Interviewer: The site offers acidic loops, exposed backbone and a patch of hydrophobic side chains, so a binder has to handle charge and grease close together. The target is an HPr-rel-A system PqqD family protein from Rhodoferax koreense, possibly just one domain of it.

Target sequence: MSLWSRAGSGEHVYREWPDEDHAVVYDAASGSTHLVELLGMEVLQLLESSPRTPAEIAEVLAARFDEQDGPAIVEYIKTTLLQLQDAGLVVSKSL

Starting nanobody, numbered sequentially along its chain: EVQLVESGGGVVQPGGSLRLSCVASRIRVSVNSFAWYRQTPGNQRDWLATIYSSGSTDYADSVKGRFTVSRDNAKNTVYLQMNSLRPEDTALYYCRDRLLGYWGQGTLVTVSS

In silico complex, binder last:
């Protein structure tokens, strides 16, 4: 089981557009700009308030999907978290 | 898996109207954002309209005033109402969920006299 949090303490600025299916995340502390899936942006925004496990993130987002998709939702979240980690936007800690 | 199935395409004369449907499975239309695109052979897909989870909408300038995106939450369906159709609207029309980025198979609209 893993606890995920945003990397660093800097402010993140998010931008999305109606004709794009990605968002841009600007990290004010590093000056870095990242292109993320919209699910990635939503996951980052949830982690801005507190660290969360993949199950906790999935619980918040479960209303987006049919209830019979529970395991699939957790897998979408885990995949997204790994992508964000690869981009340096989140870190994990074993519990 | 999330699935999107478009329908309602067909052959129509200039000035005519069509209503496209996008039936979503495993993702709830009422709380997610969706967009409509179209594609002609040899070209990239052009964005047309977005309906946000809030129900707010945005449109490309080329279709504003002629096309209306809407949804029916009970049927888990997103619609594209197309009025005042022109030959240049002939294309394959796709819907896309904006959260996970899945595409439908597309439905063909042909506007010809």
């Amino acid at each position: 089981m893993s606890l995920w949090s945003r990397a660093g303490s800097g402010e993140h600025v998010y931008r999305e557009w109606p004709d794009e299916d990605h968002a841009v995340v600007y990290d004010a502390a590093s000056g870095s700009t990242h292109l993320v899936e919209l699910l990635g942006m939503e996951v980052l925004q949830l982690l801005e308030s507190s660290p969360r496990t993949p199950a906790e993130i999935a619980e918040v987002l479960a209303a987006r999907f049919d209830e019979q998709d529970g395991p699939a939702i957790v897998e979408y979240i885990k995949t997204t978290l790994l992508q964000l980690q690869d981009a340096g936007l989140v870190v994990s800690k074993s519990l | 898996e999330v699935q999107l199935v478009e329908s309602g395409g067909g052959v129509v004369q200039p000035g005519g109207s069509l209503r496209l449907s996008c039936v979503a499975s495993r993702i709830r239309v009422s709380v997610n954002s969706f967009a409509w695109y179209r594609q002609t052979p040899g070209n990239q897909r052009d964005w047309l309209a977005t309906i946000y989870s809030s129900g707010s909408t945005d449109y490309a300038d080329s279709v504003k005033g002629r096309f209306t995106v809407s949804r029916d939450n009970a049927k888990n369906t997103v619609y594209l109402q197309m009025n005042s159709l022109r030959p240049e609207d002939t294309a394959l029309y796709y819907c896309r969920d904006r959260l996970l980025g899945y595409w439908g198979q597309g439905t063909l609209v042909t506007v010809s006299s």

Designer: Every structure and binding effect I describe is computed, not measured. Each step changes the parent, meaning the best design so far.

Interviewer: Tell me whether Leu99Ile with Leu100Tyr, in CDR3, gains or loses affinity.

Designer: It is predicted to lose heavily. The parent's Leu99 rests on target Leu39, Arg64 and Phe65, and Leu100 on target Phe65 and Tyr76. The variant has no reliable pose, so neither change can be singled out.

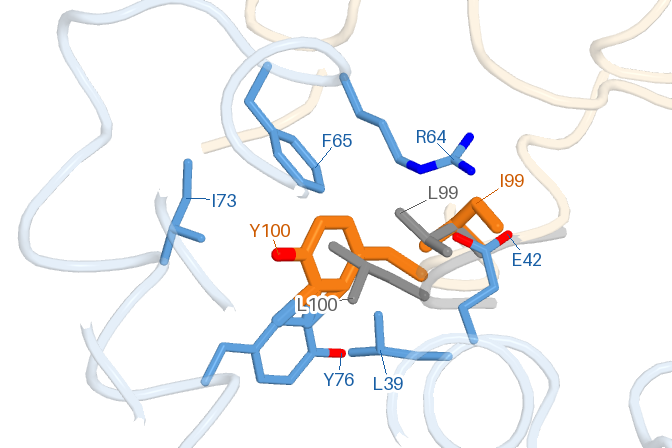
Leu99Ile and Leu100Tyr near target Leu39, Phe65 and Tyr76, with old side chains gray, new ones orange and target residues blue. Here and below, any dashes link polar atoms that lie close in one sampled model; the discussion ignores those that don't recur across predictions.

Interviewer: In what direction, if any, would Arg26Glu in CDR1 with Leu99Asp move binding?

Designer: Far downward in the prediction, with no dependable pose. Binder Arg26 forms a salt bridge with target Asp69, so glutamate could be repelled there, while Asp99 would put a charge among hydrophobic neighbours.

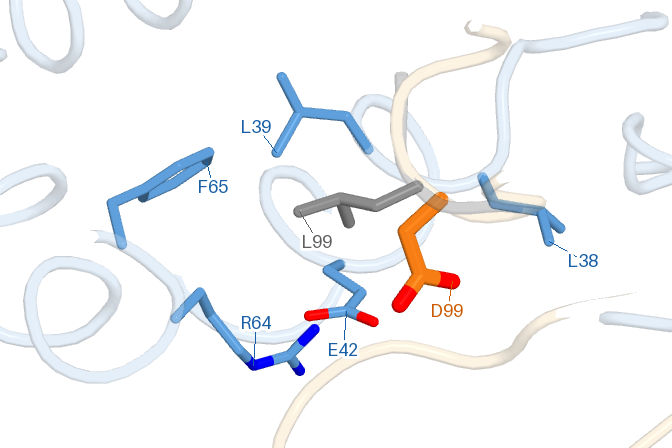
Leu99Asp, laid onto the parent's pose, near target Leu39, Glu42 and Phe65.

Interviewer: Does the Arg26Lys and Leu100Met variant lose affinity?

Designer: No, it shows a large predicted gain and becomes the parent. Lys26 trades target Asp69 for a salt bridge with Glu67 and a backbone hydrogen bond with Asp66. Flexible Met100 keeps target Phe65 and Tyr76 and also reaches Leu39. Binder Arg28 gains a salt bridge to target Asp66 too. The changes arrive together, so I can't divide the credit.

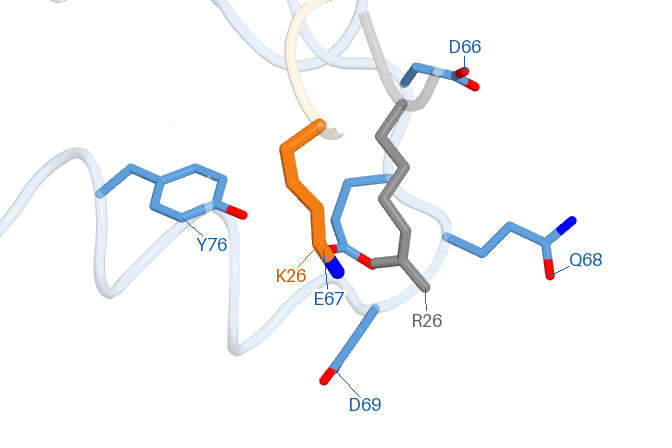
Arg26Lys beside target Asp66, Glu67 and Asp69.

Interviewer: Does Arg98Tyr, in CDR3, gain or lose affinity?

Designer: It loses predicted affinity. Arg98 pairs with target Glu16 and hydrogen bonds to the Trp17 backbone. Tyrosine gives up both and lies against target Glu20, Asp21 and Leu38. A neutral ring seems a poorer partner for this acidic loop.

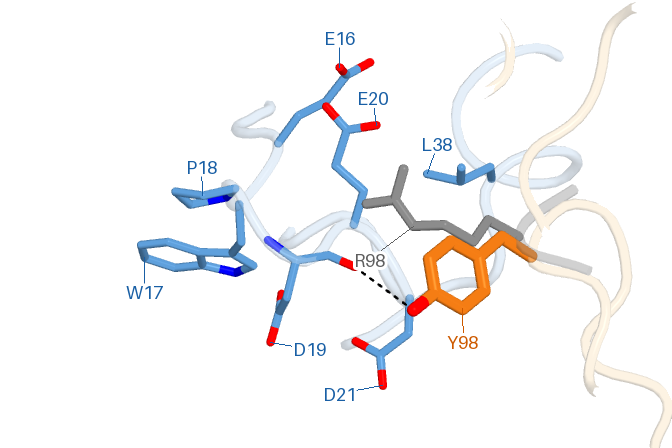
Arg98Tyr among target Glu16, Trp17, Glu20, Asp21 and Leu38.

Interviewer: Which way would Thr50Asn in CDR2 with Arg96Pro in CDR3 move binding?

Designer: Sharply downward, as modelled. Asn50 keeps threonine's hydrogen bond to the target's Pro18 backbone but not its packing. Pro96 makes no lasting contact, whereas Arg96 bonds to the target's Asp21 backbone and pairs with Glu37. Losing that charge is a plausible cause, though it isn't isolated.

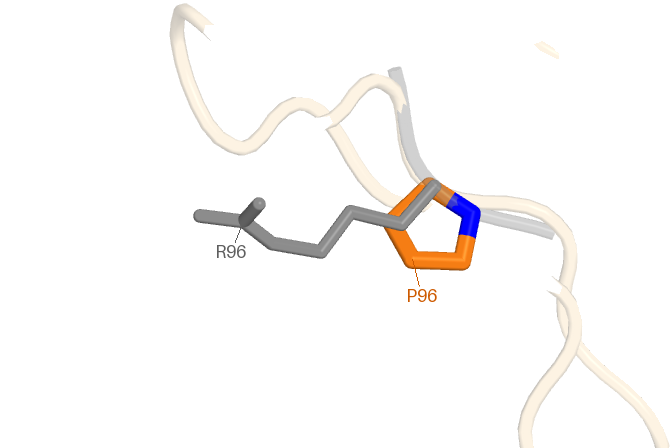
Arg96Pro, with the old binder laid onto the new pose and no target residue near enough to draw.

Interviewer: Does the Met100Arg variant lose affinity?

Designer: Yes, the predicted loss is large. Arginine still touches target Phe65 and Tyr76 but lets go of Leu39, and binder Lys26 loses its salt bridge. I infer that this hydrophobic patch tolerates a charge poorly, despite the acids nearby.

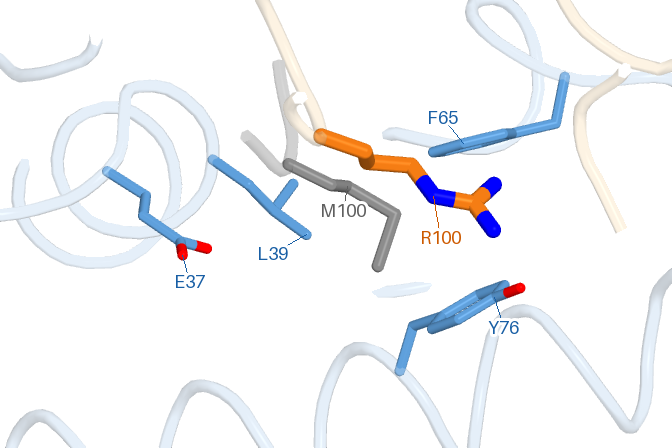
Met100Arg near target Leu39, Phe65 and Tyr76.

Interviewer: Tell me whether Val31Gln in CDR1 with Met100Tyr gains or loses.

Designer: It loses a great deal of predicted affinity. Binder Val31 packs against target Arg64 and bonds to it through its own backbone. Both replacements are larger and more polar, which might disturb the fit, but without a trustworthy pose that is conjecture.

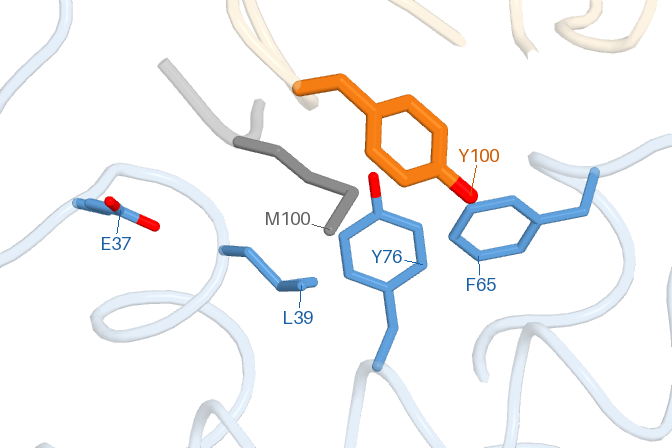
Met100Tyr near target Leu39, Phe65 and Tyr76.

Interviewer: In what direction, if any, would Asp58Tyr in CDR2 move binding?

Designer: Upward in the prediction, and it becomes the parent. Both residues touch target Pro18, but aromatic rings pack well on proline, and the change removes a negative charge near an acidic loop. Either could help. Binder Tyr52 also gains a hydrogen bond to target Glu16, although CDR3 loses backbone bonds to target Leu38.

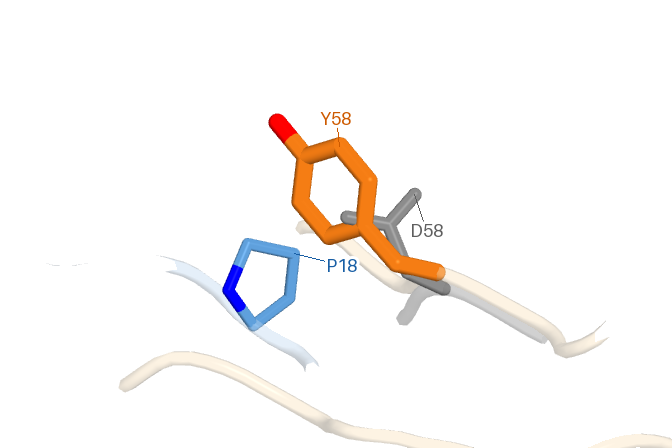
Asp58Tyr against target Pro18.

Interviewer: Does Tyr58Phe with Arg98His lose affinity?

Designer: Yes, a large loss is predicted, and no convincing pose emerges. Phe58 retains a ring that could meet target Pro18. Histidine is shorter than arginine and mostly neutral, so I suspect the pairing with target Glu16 suffers, but the changes aren't separated.

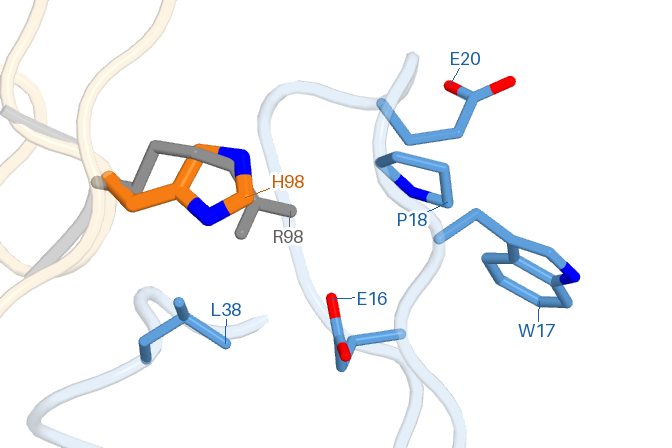
Arg98His, laid onto the parent's pose, near target Glu16, Trp17 and Leu38.

Interviewer: Does Leu99Ile alone gain or lose affinity?

Designer: It loses, and by a wide computed margin. Isoleucine still touches target Leu39 but gives up leucine's backbone hydrogen bond to it and the packing on Phe65. The two side chains are isomers, so shape is the likely issue: branching next to the backbone may hinder the fit.

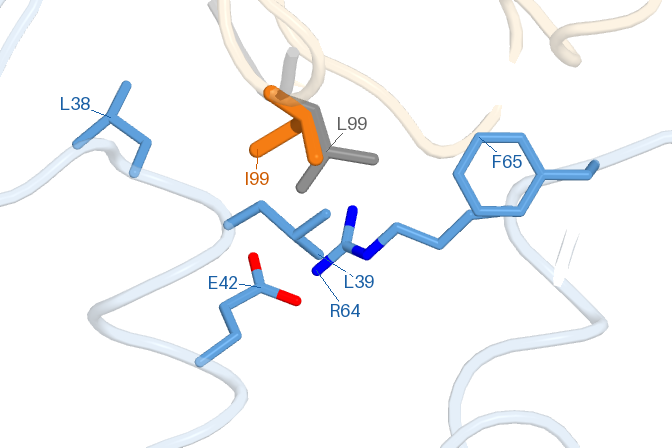
Leu99Ile near target Leu38, Leu39 and Phe65.

Interviewer: Which way would Leu99Ile with Met100His move binding?

Designer: Far downward, by prediction. The pose shifts, with Ile99 on target Leu38, Leu39 and Arg64, again missing Phe65. His100 touches target Arg64 and Phe65 but leaves Leu39 and Tyr76. Isoleucine alone already fares poorly, so histidine's share is unclear.

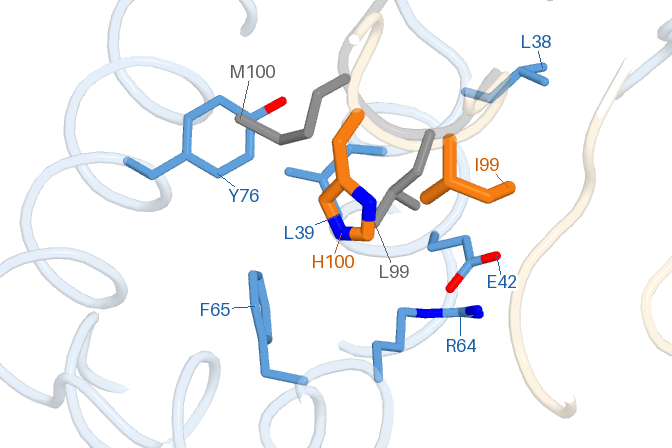
Leu99Ile and Met100His near target Leu39, Arg64, Phe65 and Tyr76.

Interviewer: Does Tyr52Phe, in CDR2, lose affinity?

Designer: No, predicted affinity is about preserved, and the parent stays. Without the hydroxyl, the ring keeps target Pro18 but loses its hydrogen bond and packing with Glu16. That bond appears dispensable, perhaps because binder Arg98 already engages the same glutamate.

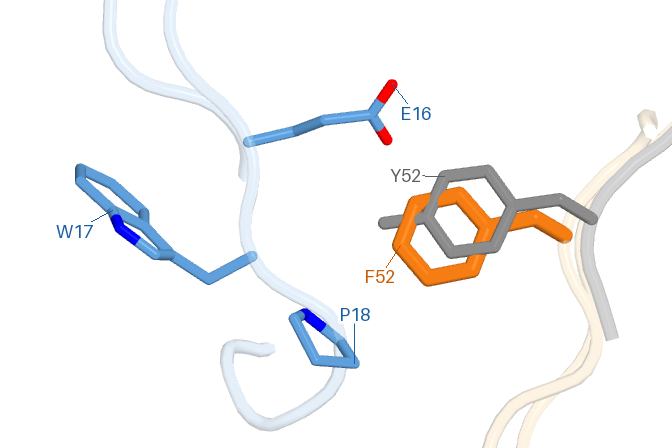
Tyr52Phe beside target Glu16 and Pro18.

Interviewer: Tell me whether Tyr52Asn with Leu99Phe gains or loses.

Designer: It gains predicted affinity and becomes the parent. Asn52 has no persistent contact with the target. Phe99 keeps leucine's contacts with target Leu39 and Phe65 and extends to Leu38 and Arg64, while binder Arg98 regains its backbone bond to target Leu38. This step alone can't say which change matters.

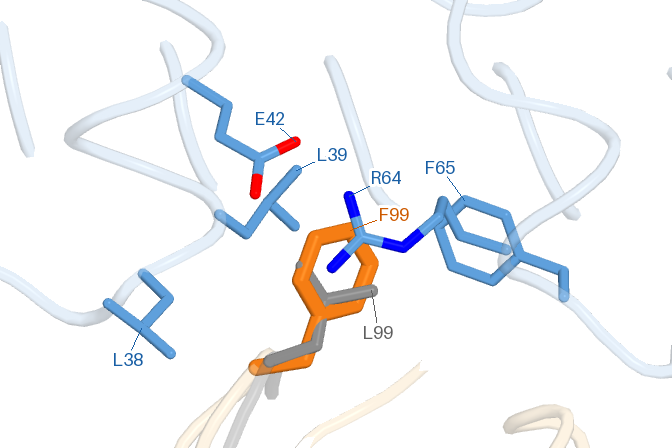
Leu99Phe among target Leu38, Leu39, Arg64 and Phe65.

Interviewer: In what direction would Arg28Lys in CDR1 with Gly101Asn in CDR3 move binding?

Designer: Steeply downward in the model. Arg28 hydrogen bonds to the backbone of target Ala63 and Phe65 and pairs with Asp66. Lysine keeps the charge but loses those interactions, suggesting that arginine's broad guanidinium group matters. Binder position 101 only grazes target Glu37 either way, though replacing glycine could strain the loop.

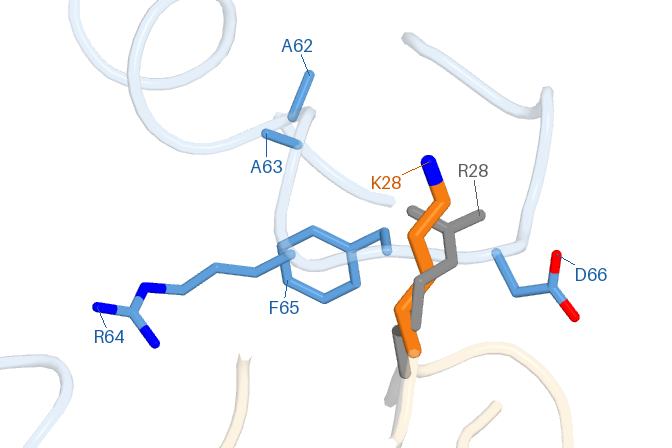
Arg28Lys beside target Ala63, Arg64, Phe65 and Asp66.

Interviewer: Does the Lys26Asn variant lose affinity?

Designer: Yes, it is predicted to bind less well. Asparagine touches target Glu67 but forms neither the salt bridge with it nor the backbone bond to Asp66. A long, positive side chain seems better suited to these acids.

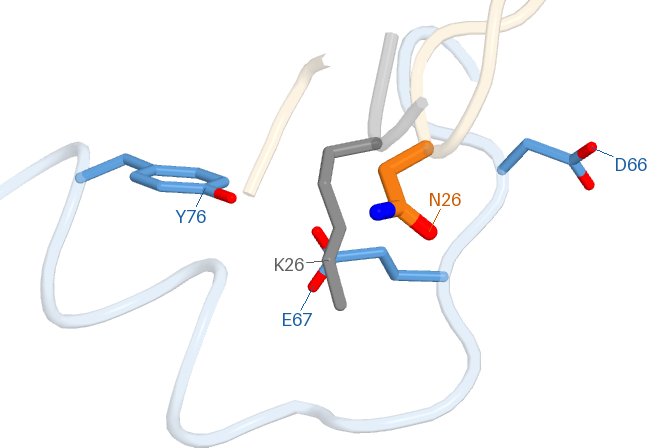
Lys26Asn near target Asp66 and Glu67.

Interviewer: Does Phe99Leu gain or lose affinity?

Designer: Neither; predicted affinity is about unchanged, and the parent keeps Phe99. Leucine drops target Leu38 and Arg64 but holds Phe65 and Leu39, including the backbone bond. The ring's extra contacts apparently add little. That hints that Tyr52Asn contributes to the earlier gain, though its contacts don't explain how.

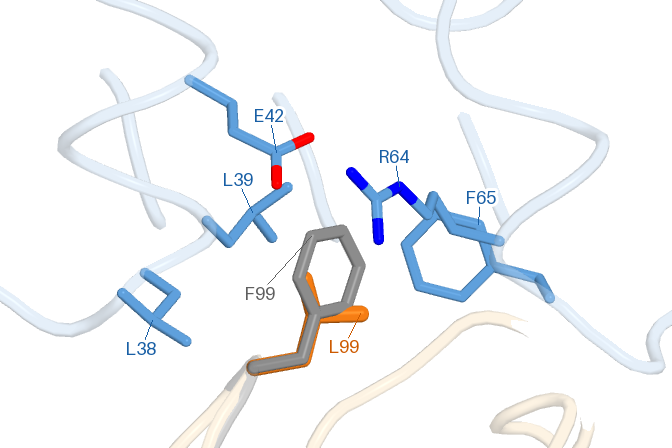
Phe99Leu among target Leu38, Leu39, Arg64 and Phe65.

Interviewer: Which way would Asn32His in CDR1 with Phe99Tyr move binding?

Designer: Far downward, as computed. Asn32 hydrogen bonds to both the backbone and side chain of target Arg64, and histidine keeps the backbone bond only. Tyr99 picks up target Glu42 but leaves Phe65, perhaps because its hydroxyl prefers polar company. Either loss could be responsible.

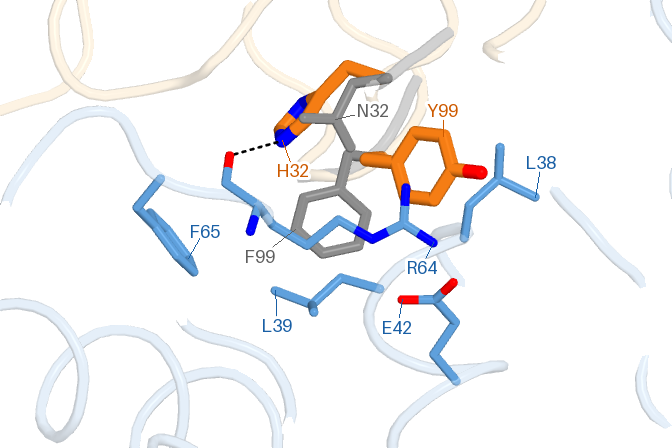
Phe99Tyr and Asn32His near target Leu39, Glu42, Arg64 and Phe65.

Interviewer: Does Arg28Trp with Phe99Arg lose affinity?

Designer: Yes, the predicted loss is large, with no credible pose. Tryptophan cannot form Arg28's salt bridge with target Asp66, and Arg99 would bring a charge to target Leu39 and Phe65, close to Arg64. Both are plausible liabilities.

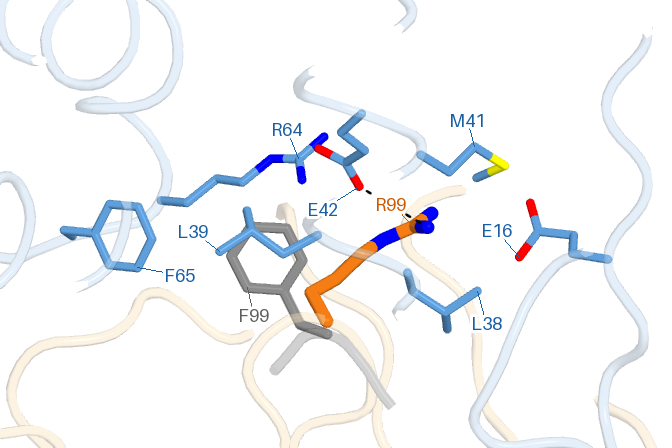
Phe99Arg near target Leu39, Glu42, Arg64 and Phe65.

Interviewer: Which design comes out best overall?

Designer: The one carrying Arg26Lys, Tyr52Asn, Asp58Tyr, Leu99Phe and Leu100Met. It is predicted to bind far better than the start, with a confidently modelled interface.

Its sequence is: EVQLVESGGGVVQPGGSLRLSCVASKIRVSVNSFAWYRQTPGNQRDWLATINSSGSTYYADSVKGRFTVSRDNAKNTVYLQMNSLRPEDTALYYCRDRFMGYWGQGTLVTVSS

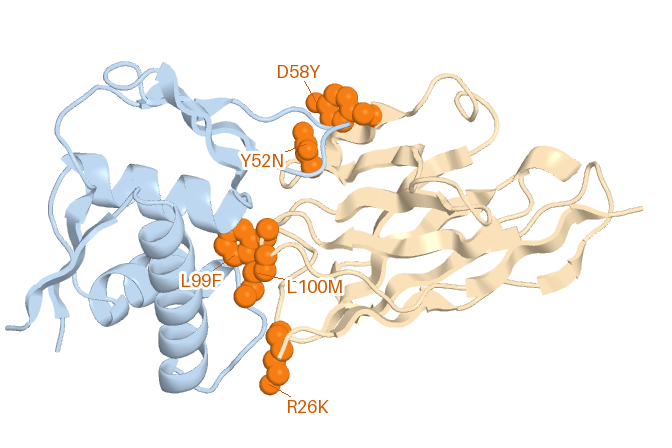
The final complex, with the target pale blue, the binder pale orange and side chains that differ from the start as orange spheres.

Interviewer: What does this target want from a binder?

Designer: The predictions favor a hydrophobic centre flanked by positive charges. At the centre, they favor leucine or phenylalanine at binder position 99, touching both target Leu39 and Phe65, and methionine at 100, reaching Tyr76 as well.

Around it, the favored design sets Lys26 against target Glu67, Arg28 against Asp66, Arg96 against Glu37 and Arg98 against Glu16. Binder Val31 and Asn32 hold target Arg64, while binder Trp47, Thr50 and Tyr58 gather around target Pro18. Binder position 52 needs no direct contact.

The clearest things to avoid are isoleucine at 99, arginine at 100, aspartate at 58, and trading the charge at 26 or 98 for a neutral residue. Polar residues at 99 and replacements at 28, 32 and 96 also fare poorly in the predictions, but only in paired changes, so those warnings are less certain.